The starting design is a 92-residue minibinder set against a DUF7079 domain-containing protein from Pseudomonadaceae.

Target sequence: MPGKQALPPPDAARVALWAAFSELFLDTDISADTHRFVARRIIESGLPPETVLQVLWLEVFPALCDNLRVVAGEWAGFNDEWLSERVASIAAGEVNAYAPFALVTVNQVIKAIETQWELCAACLPASYRDLRRPSNQQIKRLGVIGRVTARD

Starting binder sequence: RRRGSRRDREERRELRAGRRRRERIVPFELRDGRDVEFDPSSPASLRELLRSLDRENLRLFREAVLAGEEFLHSPESKAHVRWILDQIDRLL

Co-folded model of the target and the binder:
Amino acid sequence: MPGKQALPPPDAARVALWAAFSELFLDTDISADTHRFVARRIIESGLPPETVLQVLWLEVFPALCDNLRVVAGEWAGFNDEWLSERVASIAAGEVNAYAPFALVTVNQVIKAIETQWELCAACLPASYRDLRRPSNQQIKRLGVIGRVTARD
Amino acid sequence: RRRGSRRDREERRELRAGRRRRERIVPFELRDGRDVEFDPSSPASLRELLRSLDRENLRLFREAVLAGEEFLHSPESKAHVRWILDQIDRLL
Repeated sequence: MPGKQALPPPDAARVALWAAFSELFLDTDISADTHRFVARRIIESGLPPETVLQVLWLEVFPALCDNLRVVAGEWAGFNDEWLSERVASIAAGEVNAYAPFALVTVNQVIKAIETQWELCAACLPASYRDLRRPSNQQIKRLGVIGRVTARD
Repeated sequence: RRRGSRRDREERRELRAGRRRRERIVPFELRDGRDVEFDPSSPASLRELLRSLDRENLRLFREAVLAGEEFLHSPESKAHVRWILDQIDRLL
């Protein structure tokens, strides 16, 4: 398990950040105002910059990537409670993050979200722009087949 | 209400005002490996694509559309997918 947040209530800050990041996954044009909104929510979260990237790439991205892989994704907004439940279900291994068959590949969505992140990071202190994101393999649940030689 | 401040609620509402589905050209890969392009947000583009596909590629496209339906949760998005499936089924 990753470390716990120290601030009360830690779930609230993370949930708010999930909702903010979700705006980047809507099947609509993403405005500069949206990038500014996301950047503000990142600062308000109080989370370390590395943790912010982990939330985006290892929690939100698996939950919402498919919205940009389907023919016609959600475009007006995601329900916050649904999003929280989906993030949790994926983390618990109860739901698969990525559909095996889709119009657009996960790698193509990674590239699209990289662009949106760069636009958000341009609104943030420089410490956010030099960070390495999780690798493509980590995002796609790196090496699940032969992962650390476990029998799964 | 409690979860976001009033300022946050107003800001999200403003961000969402005037939104529409993204206009974008996406490739659909045919069974033989060729790509054909279409705009998923345009009914005319969709109909043109569907008219150009043979039955095998129509079935392949239908599978891609069905795969997305399980993910979607809003009634509006589900209705849109059902409309697309209906257009495909009229040709099959």

The binder's first helix lies across target F37 and pairs charges with target E23, R40, R41 and D80. An arginine-rich loop follows, running past target D27, T28 and W75. Further along, binder F71 in helix 3 rests among target L64, D66, N67, W82 and R86, while the next loop and helix 4 meet the target loop around E74. The binder's strands touch target L103.

All structures and binding outcomes here are computed, not measured. Each mutant is built on and compared with the template, the best design so far, and substitutions always refer to the binder.

## Loop position 24

After R24E, predicted binding remains comparable. The arginine forms a salt bridge with target D27, whereas the glutamate finds no steady partner. That bridge seems dispensable, though new contacts elsewhere, such as binder F38 against target V71, may compensate. The starting design stays as the template.

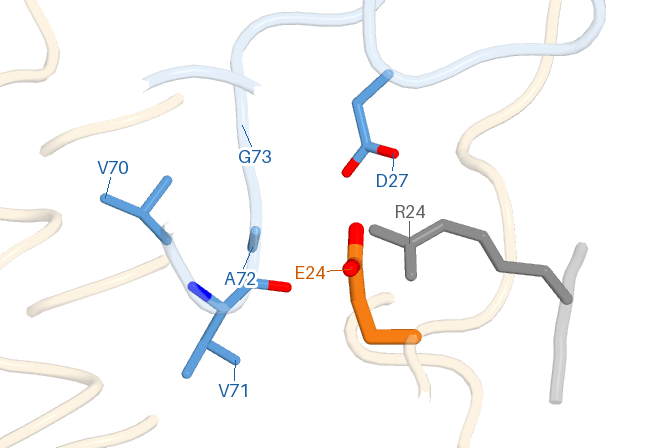
R24E near target D27 and V70 to G73, with the old side chain in gray, the new one in orange and target residues in blue. Here and below, any dashes link polar atoms that lie close in one sampled model; the text counts only contacts that most of the models share.

## Positions 12 and 19

With R12E+R19S, the predicted affinity is lower. Binder R12 bridges to target E23 and D80; glutamate keeps the packing on target F37 and pairs with target R41, but faces D80 with a like charge. Serine at 19 gives up a bridge to target E23 and only grazes target T28 and W75. Removing positive charge around E23 is a plausible cause, although either substitution could be responsible. Neither is kept.

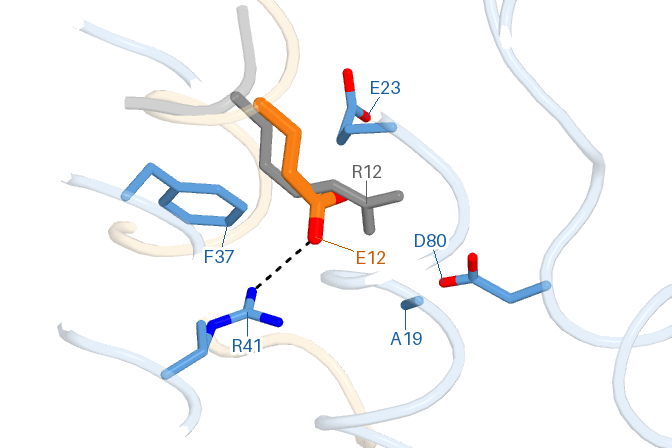
R12E among target A19, E23, F37, R41 and D80.

## Positions 16 and 20

The R16K+R20Y mutant's modelled affinity appears the same as the template's. Lysine loses the arginine's bridge to target E23 and its packing on target G77. Tyrosine preserves the backbone hydrogen bond to target T28 and adds packing and a hydrogen bond with target D29. The loss and gain may cancel, or both may be minor. The template stands.

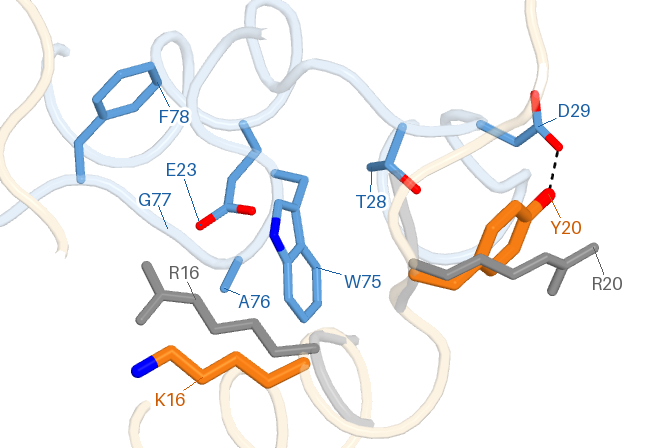
R16K+R20Y with target E23, T28, D29 and W75 to F78.

## Position 11 in helix 1

Once E11D is made, the binder is expected to grip about as tightly as the template. Aspartate, one carbon shorter, stops packing on target F37 but still bridges to target R40. Charge may therefore matter more than reach here. E11 stays.

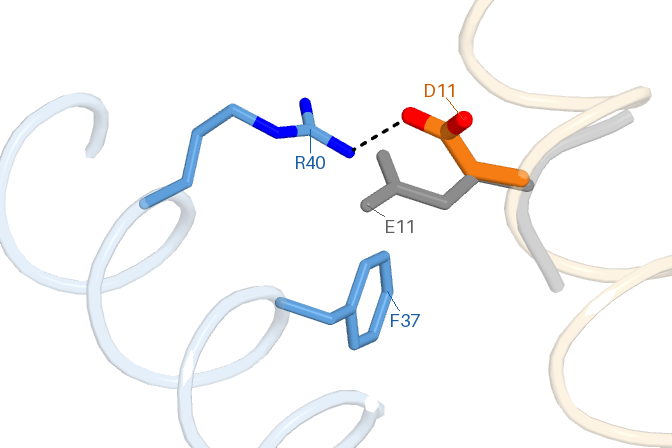
E11D beside target F37 and R40.

## Loop position 20

Computed binding is comparable after R20N. The hydrogen bond to target T28 uses the binder's backbone, so asparagine makes it just as arginine does. Nearby contacts shuffle: binder R19 lets go of target E23, T28 and W75, while binder R9 gains a bridge to target E81. The substitution is not adopted.

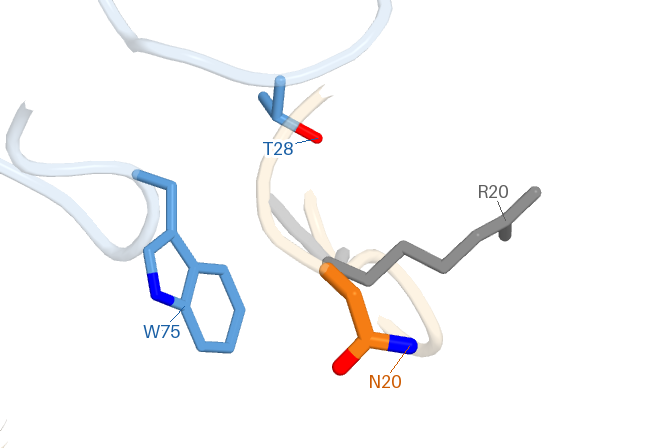
R20N near target T28 and W75.

## Position 3 in helix 1

After R3E, the predicted affinity is the same. Neither side chain touches the target steadily, which probably explains why even a charge reversal goes unnoticed. The template is unchanged.

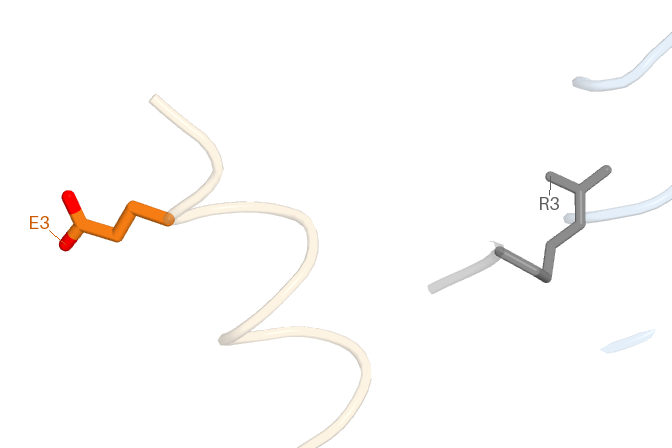
R3E, with no target residue close enough to draw.

## Positions 67 and 77

The A67T+S77A mutant seems to match the template in modelled affinity. Position 67 in helix 3 only brushes target F101 with either residue. In helix 4, alanine trades the serine's hydrogen bond to target E74 for packing on target W75, apparently an even exchange. Neither substitution carries forward.

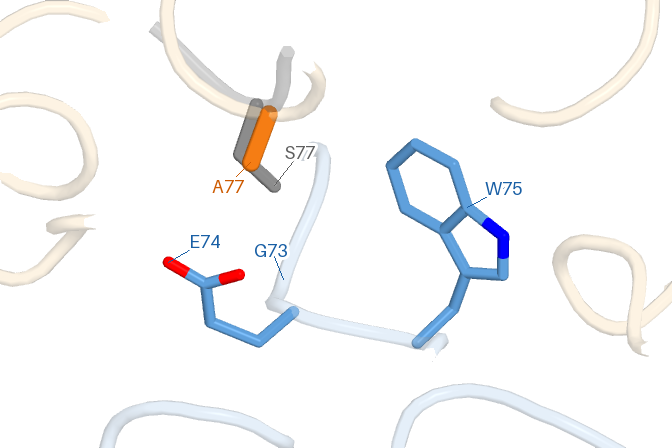
S77A beside target G73, E74 and W75.

## An aromatic residue at 11

Once E11Y is made, the binder is predicted to hold the target more loosely. Tyrosine packs on target F37, as glutamate does, but cannot form the salt bridge to target R40. Aspartate kept the bridge without the packing and was tolerated, so the acidic group looks like the useful feature. E11 is retained.

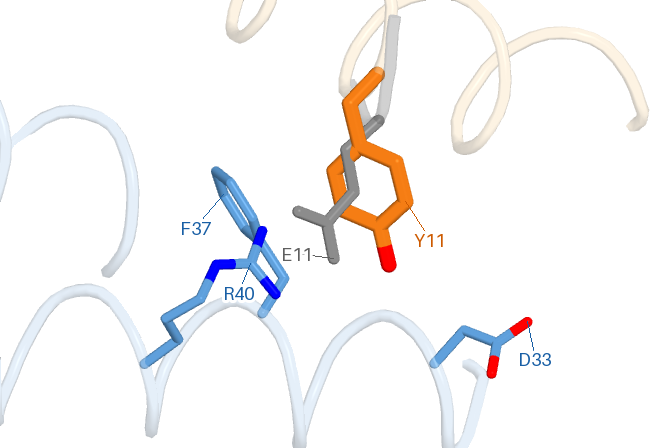
E11Y near target D33, F37 and R40.

## Position 80 in helix 4

Predicted binding improves after H80Y. Histidine hardly reaches target A72, whereas the larger tyrosine ring packs against it, plausibly covering a small nonpolar patch on the target loop. Binder H73 also gains a hydrogen bond to the backbone of target N79. This mutant becomes the template.

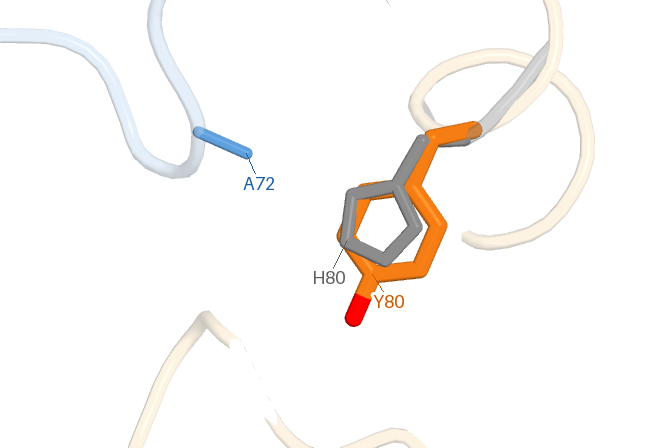
H80Y next to target A72.

## Loop position 19

With R19S alone, the computed affinity is lower. In the new template, binder R19 bridges to target E23, hydrogen-bonds to target T34 and packs on target T28 and W75. Serine is uncharged and too short to do this work. R19S may thus account for at least part of the earlier R12E+R19S result. The arginine stays.

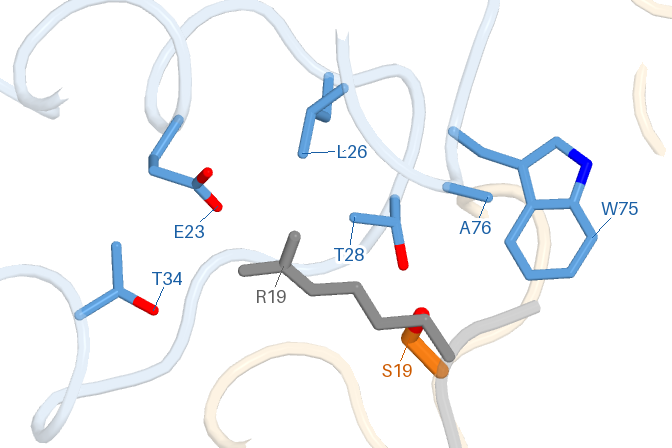
R19S among target E23, L26, T28, T34, W75 and A76.

## Positions 15 and 26

The L15E+V26A mutant's predicted affinity falls below the template's. Binder L15 in helix 1 packs on target D33 and F37, but glutamate makes no steady contact, perhaps because its charge suits neither an acid nor an aromatic ring. On the first strand, alanine loses the valine's faint touch on target L103. Position 15 is the likelier cause, though it is not isolated. Both substitutions are dropped.

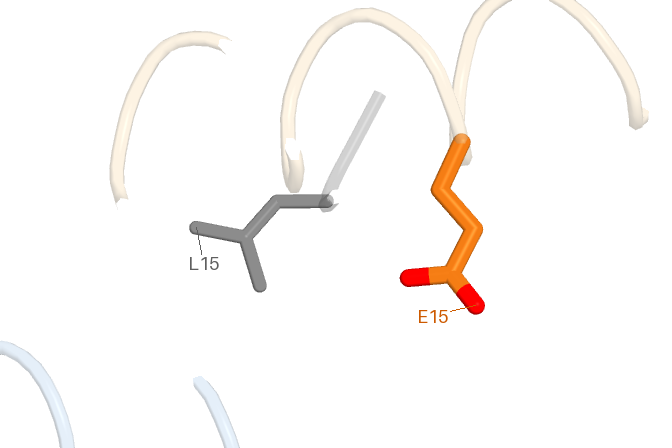
L15E, with no target residue near enough to show.

## Position 65 in helix 3

Once V65A is made, the modelled grip is about as tight as before. Valine packs on target V71, which the smaller alanine only skims. Meanwhile binder R24 gains hydrogen bonds to the backbone of target L68, V70 and V71, possibly offsetting the lost packing. The template keeps V65.

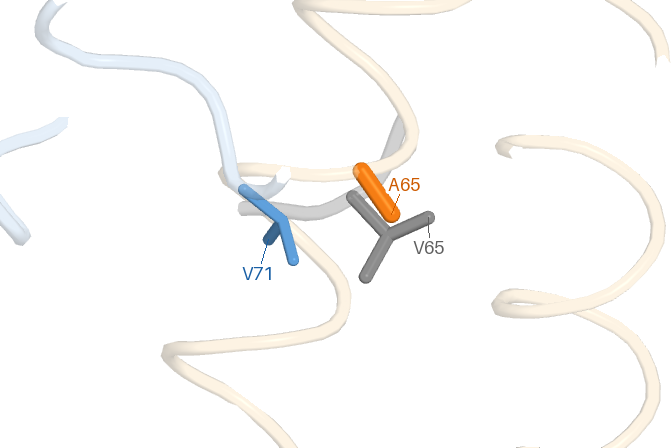
V65A beside target V71.

## Positions 21 and 71

Predicted binding deteriorates sharply after R21D+F71Y, and the binder shifts on the target. Binder R21 packs on target A72 and W75 and hydrogen-bonds to the backbone of target G73; aspartate does none of this. Tyrosine at 71 loses the phenylalanine's close packing among target L64, D66, N67, W82 and R86. Its hydroxyl may fit poorly there, but the simultaneous loss at 21 and the changed pose prevent assigning a single cause. The template stands.

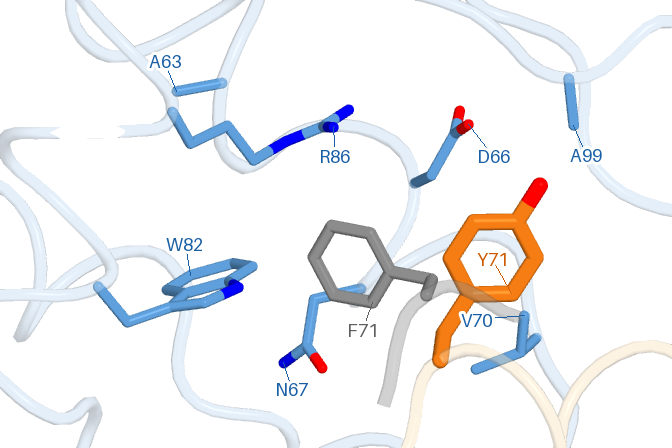
F71Y with target A63, D66, N67, V70, W82, R86 and A99.

## Positions 12 and 16

After R12F+R16L, the computed affinity is much lower. Both helix 1 arginines bridge to target E23, and binder R12 also pairs with target D80 and packs on target F37. Neither hydrophobic replacement makes steady contact. Together with R12E+R19S, this suggests that the acidic patch needs positive partners, without showing which arginine matters more. Both arginines remain.

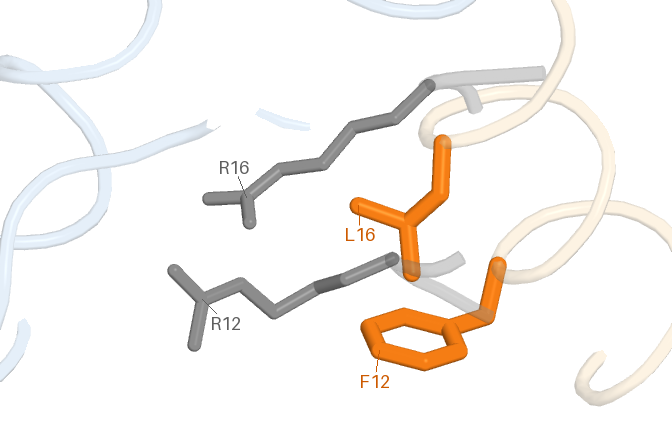
R12F+R16L, with no target residue within drawing range.

## Positions 20 and 40

The R20A+P40V mutant appears to have lower modelled affinity than the template. Valine at 40 packs on target V71, as proline does, while alanine at 20 lacks the backbone hydrogen bond to target T28. Alanine could make that bond in principle, and tyrosine and asparagine both kept it, so the loss may reflect a change in loop shape. Removing the rigid proline could also contribute. Neither substitution is kept.

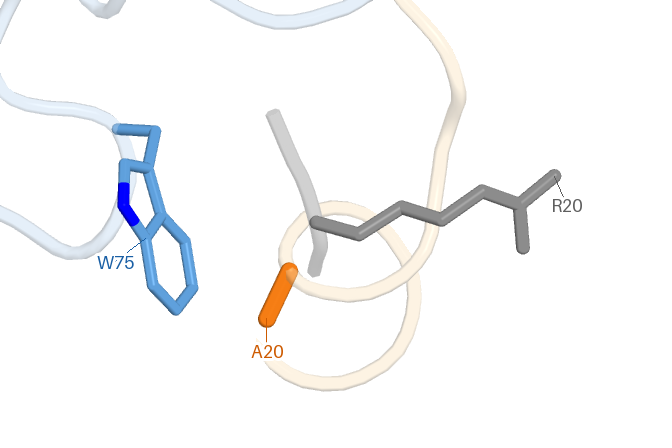
R20A near target W75.

## Loop positions 22 and 73

Once R22K+H73N is made, the binder is predicted to grip far more tightly. Lysine keeps the backbone pairing with target D27 and the packing on target T28, but loses the bridge to target D29 and hydrogen bonds to the backbone of target L26 and T28. Asparagine keeps the backbone bond to target E74 and the packing on target F78. It gives up the histidine's other contacts with E74 and target W82, hydrogen-bonds to the target backbone at G77 instead of N79, and packs on N79.

The compact amide may suit this target loop better, but the contacts do not readily explain so large a gain, and neither substitution is tested alone. Both join the template.

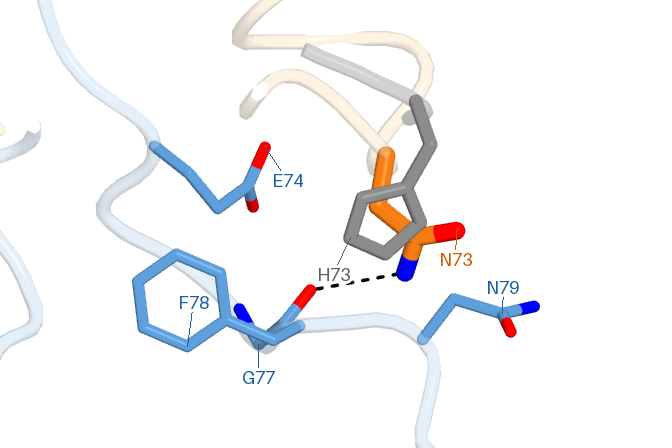
H73N beside target E74, G77, F78 and N79.

## Positions 72 and 81

Computed binding remains comparable after L72V+V81Q. In the binder loop, valine loosens the leucine's packing on target G73, and in helix 4, glutamine loses the valine's slight touch on target A72. Both contacts seem peripheral. The template is unchanged.

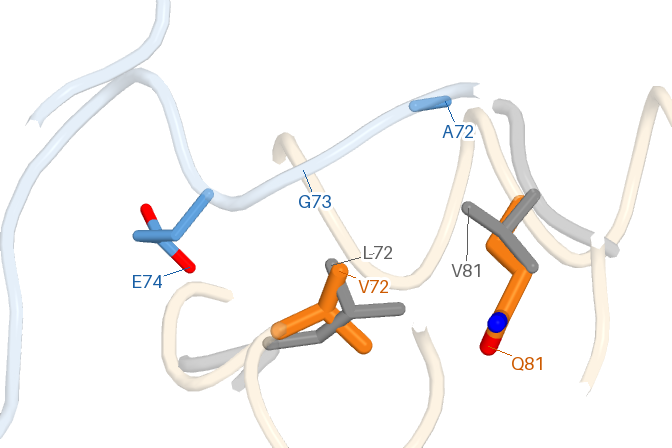
L72V+V81Q near target A72, G73 and E74.

## Positions 8 and 15

After D8E+L15T, the predicted affinity is the same. Glutamate at 8 keeps the bridge to target R41 but not the one to target R40. Threonine at 15 loses target D33 yet still packs on target T34 and F37, unlike the glutamate tried earlier. A smaller uncharged residue therefore seems acceptable here. Neither substitution is adopted.

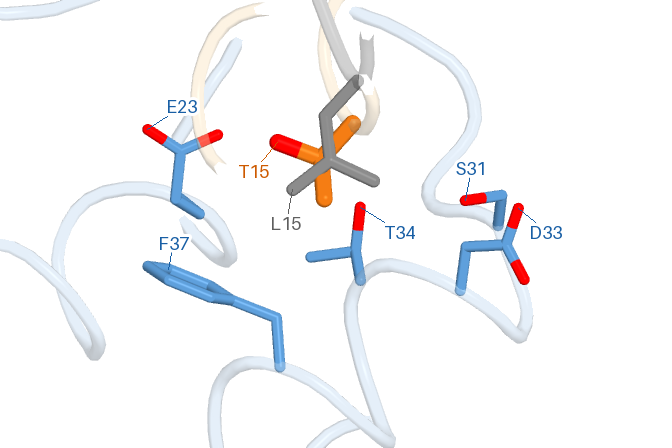
L15T among target E23, S31, D33, T34 and F37.

## The resulting design

The best design overall carries R22K+H73N+H80Y. It is predicted to bind far better than the starting design, with a confidently modelled interface.

Final binder sequence: RRRGSRRDREERRELRAGRRRKERIVPFELRDGRDVEFDPSSPASLRELLRSLDRENLRLFREAVLAGEEFLNSPESKAYVRWILDQIDRLL

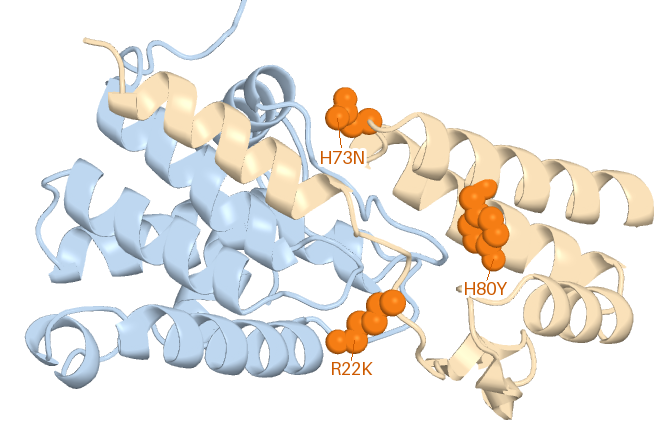
The final complex, with the target in pale blue, the binder in pale orange and side chains that differ from the start as orange spheres.

## What this target wants

The predictions favor matching charges along helix 1 and the loop after it. Long, positive side chains at binder positions 12, 16 and 19 meet target E23, with the clearest individual evidence for R19. An acid at 11, either glutamate or aspartate, pairs with target R40, and an acid at 8 meets target R41. Position 15 appears to need an uncharged residue that packs on target F37.

Around the target loop from V71 to N79, the models favor tyrosine at binder position 80, against target A72, and asparagine at 73, whose support comes only in combination with lysine at 22. Binder F71, seated against target W82 and its neighbors, and binder R21, on target W75, are best preserved, as are the binder's backbone bonds to target D27, T28 and E74.

The predictions argue against serine at 19, tyrosine at 11, and stripping positive charge from the patch facing target E23. They also disfavor R21D+F71Y, L15E+V26A and R20A+P40V, though only as pairs. Binder positions 3, 24, 65, 67, 72, 77 and 81 tolerate the substitutions tried, with no predicted gain.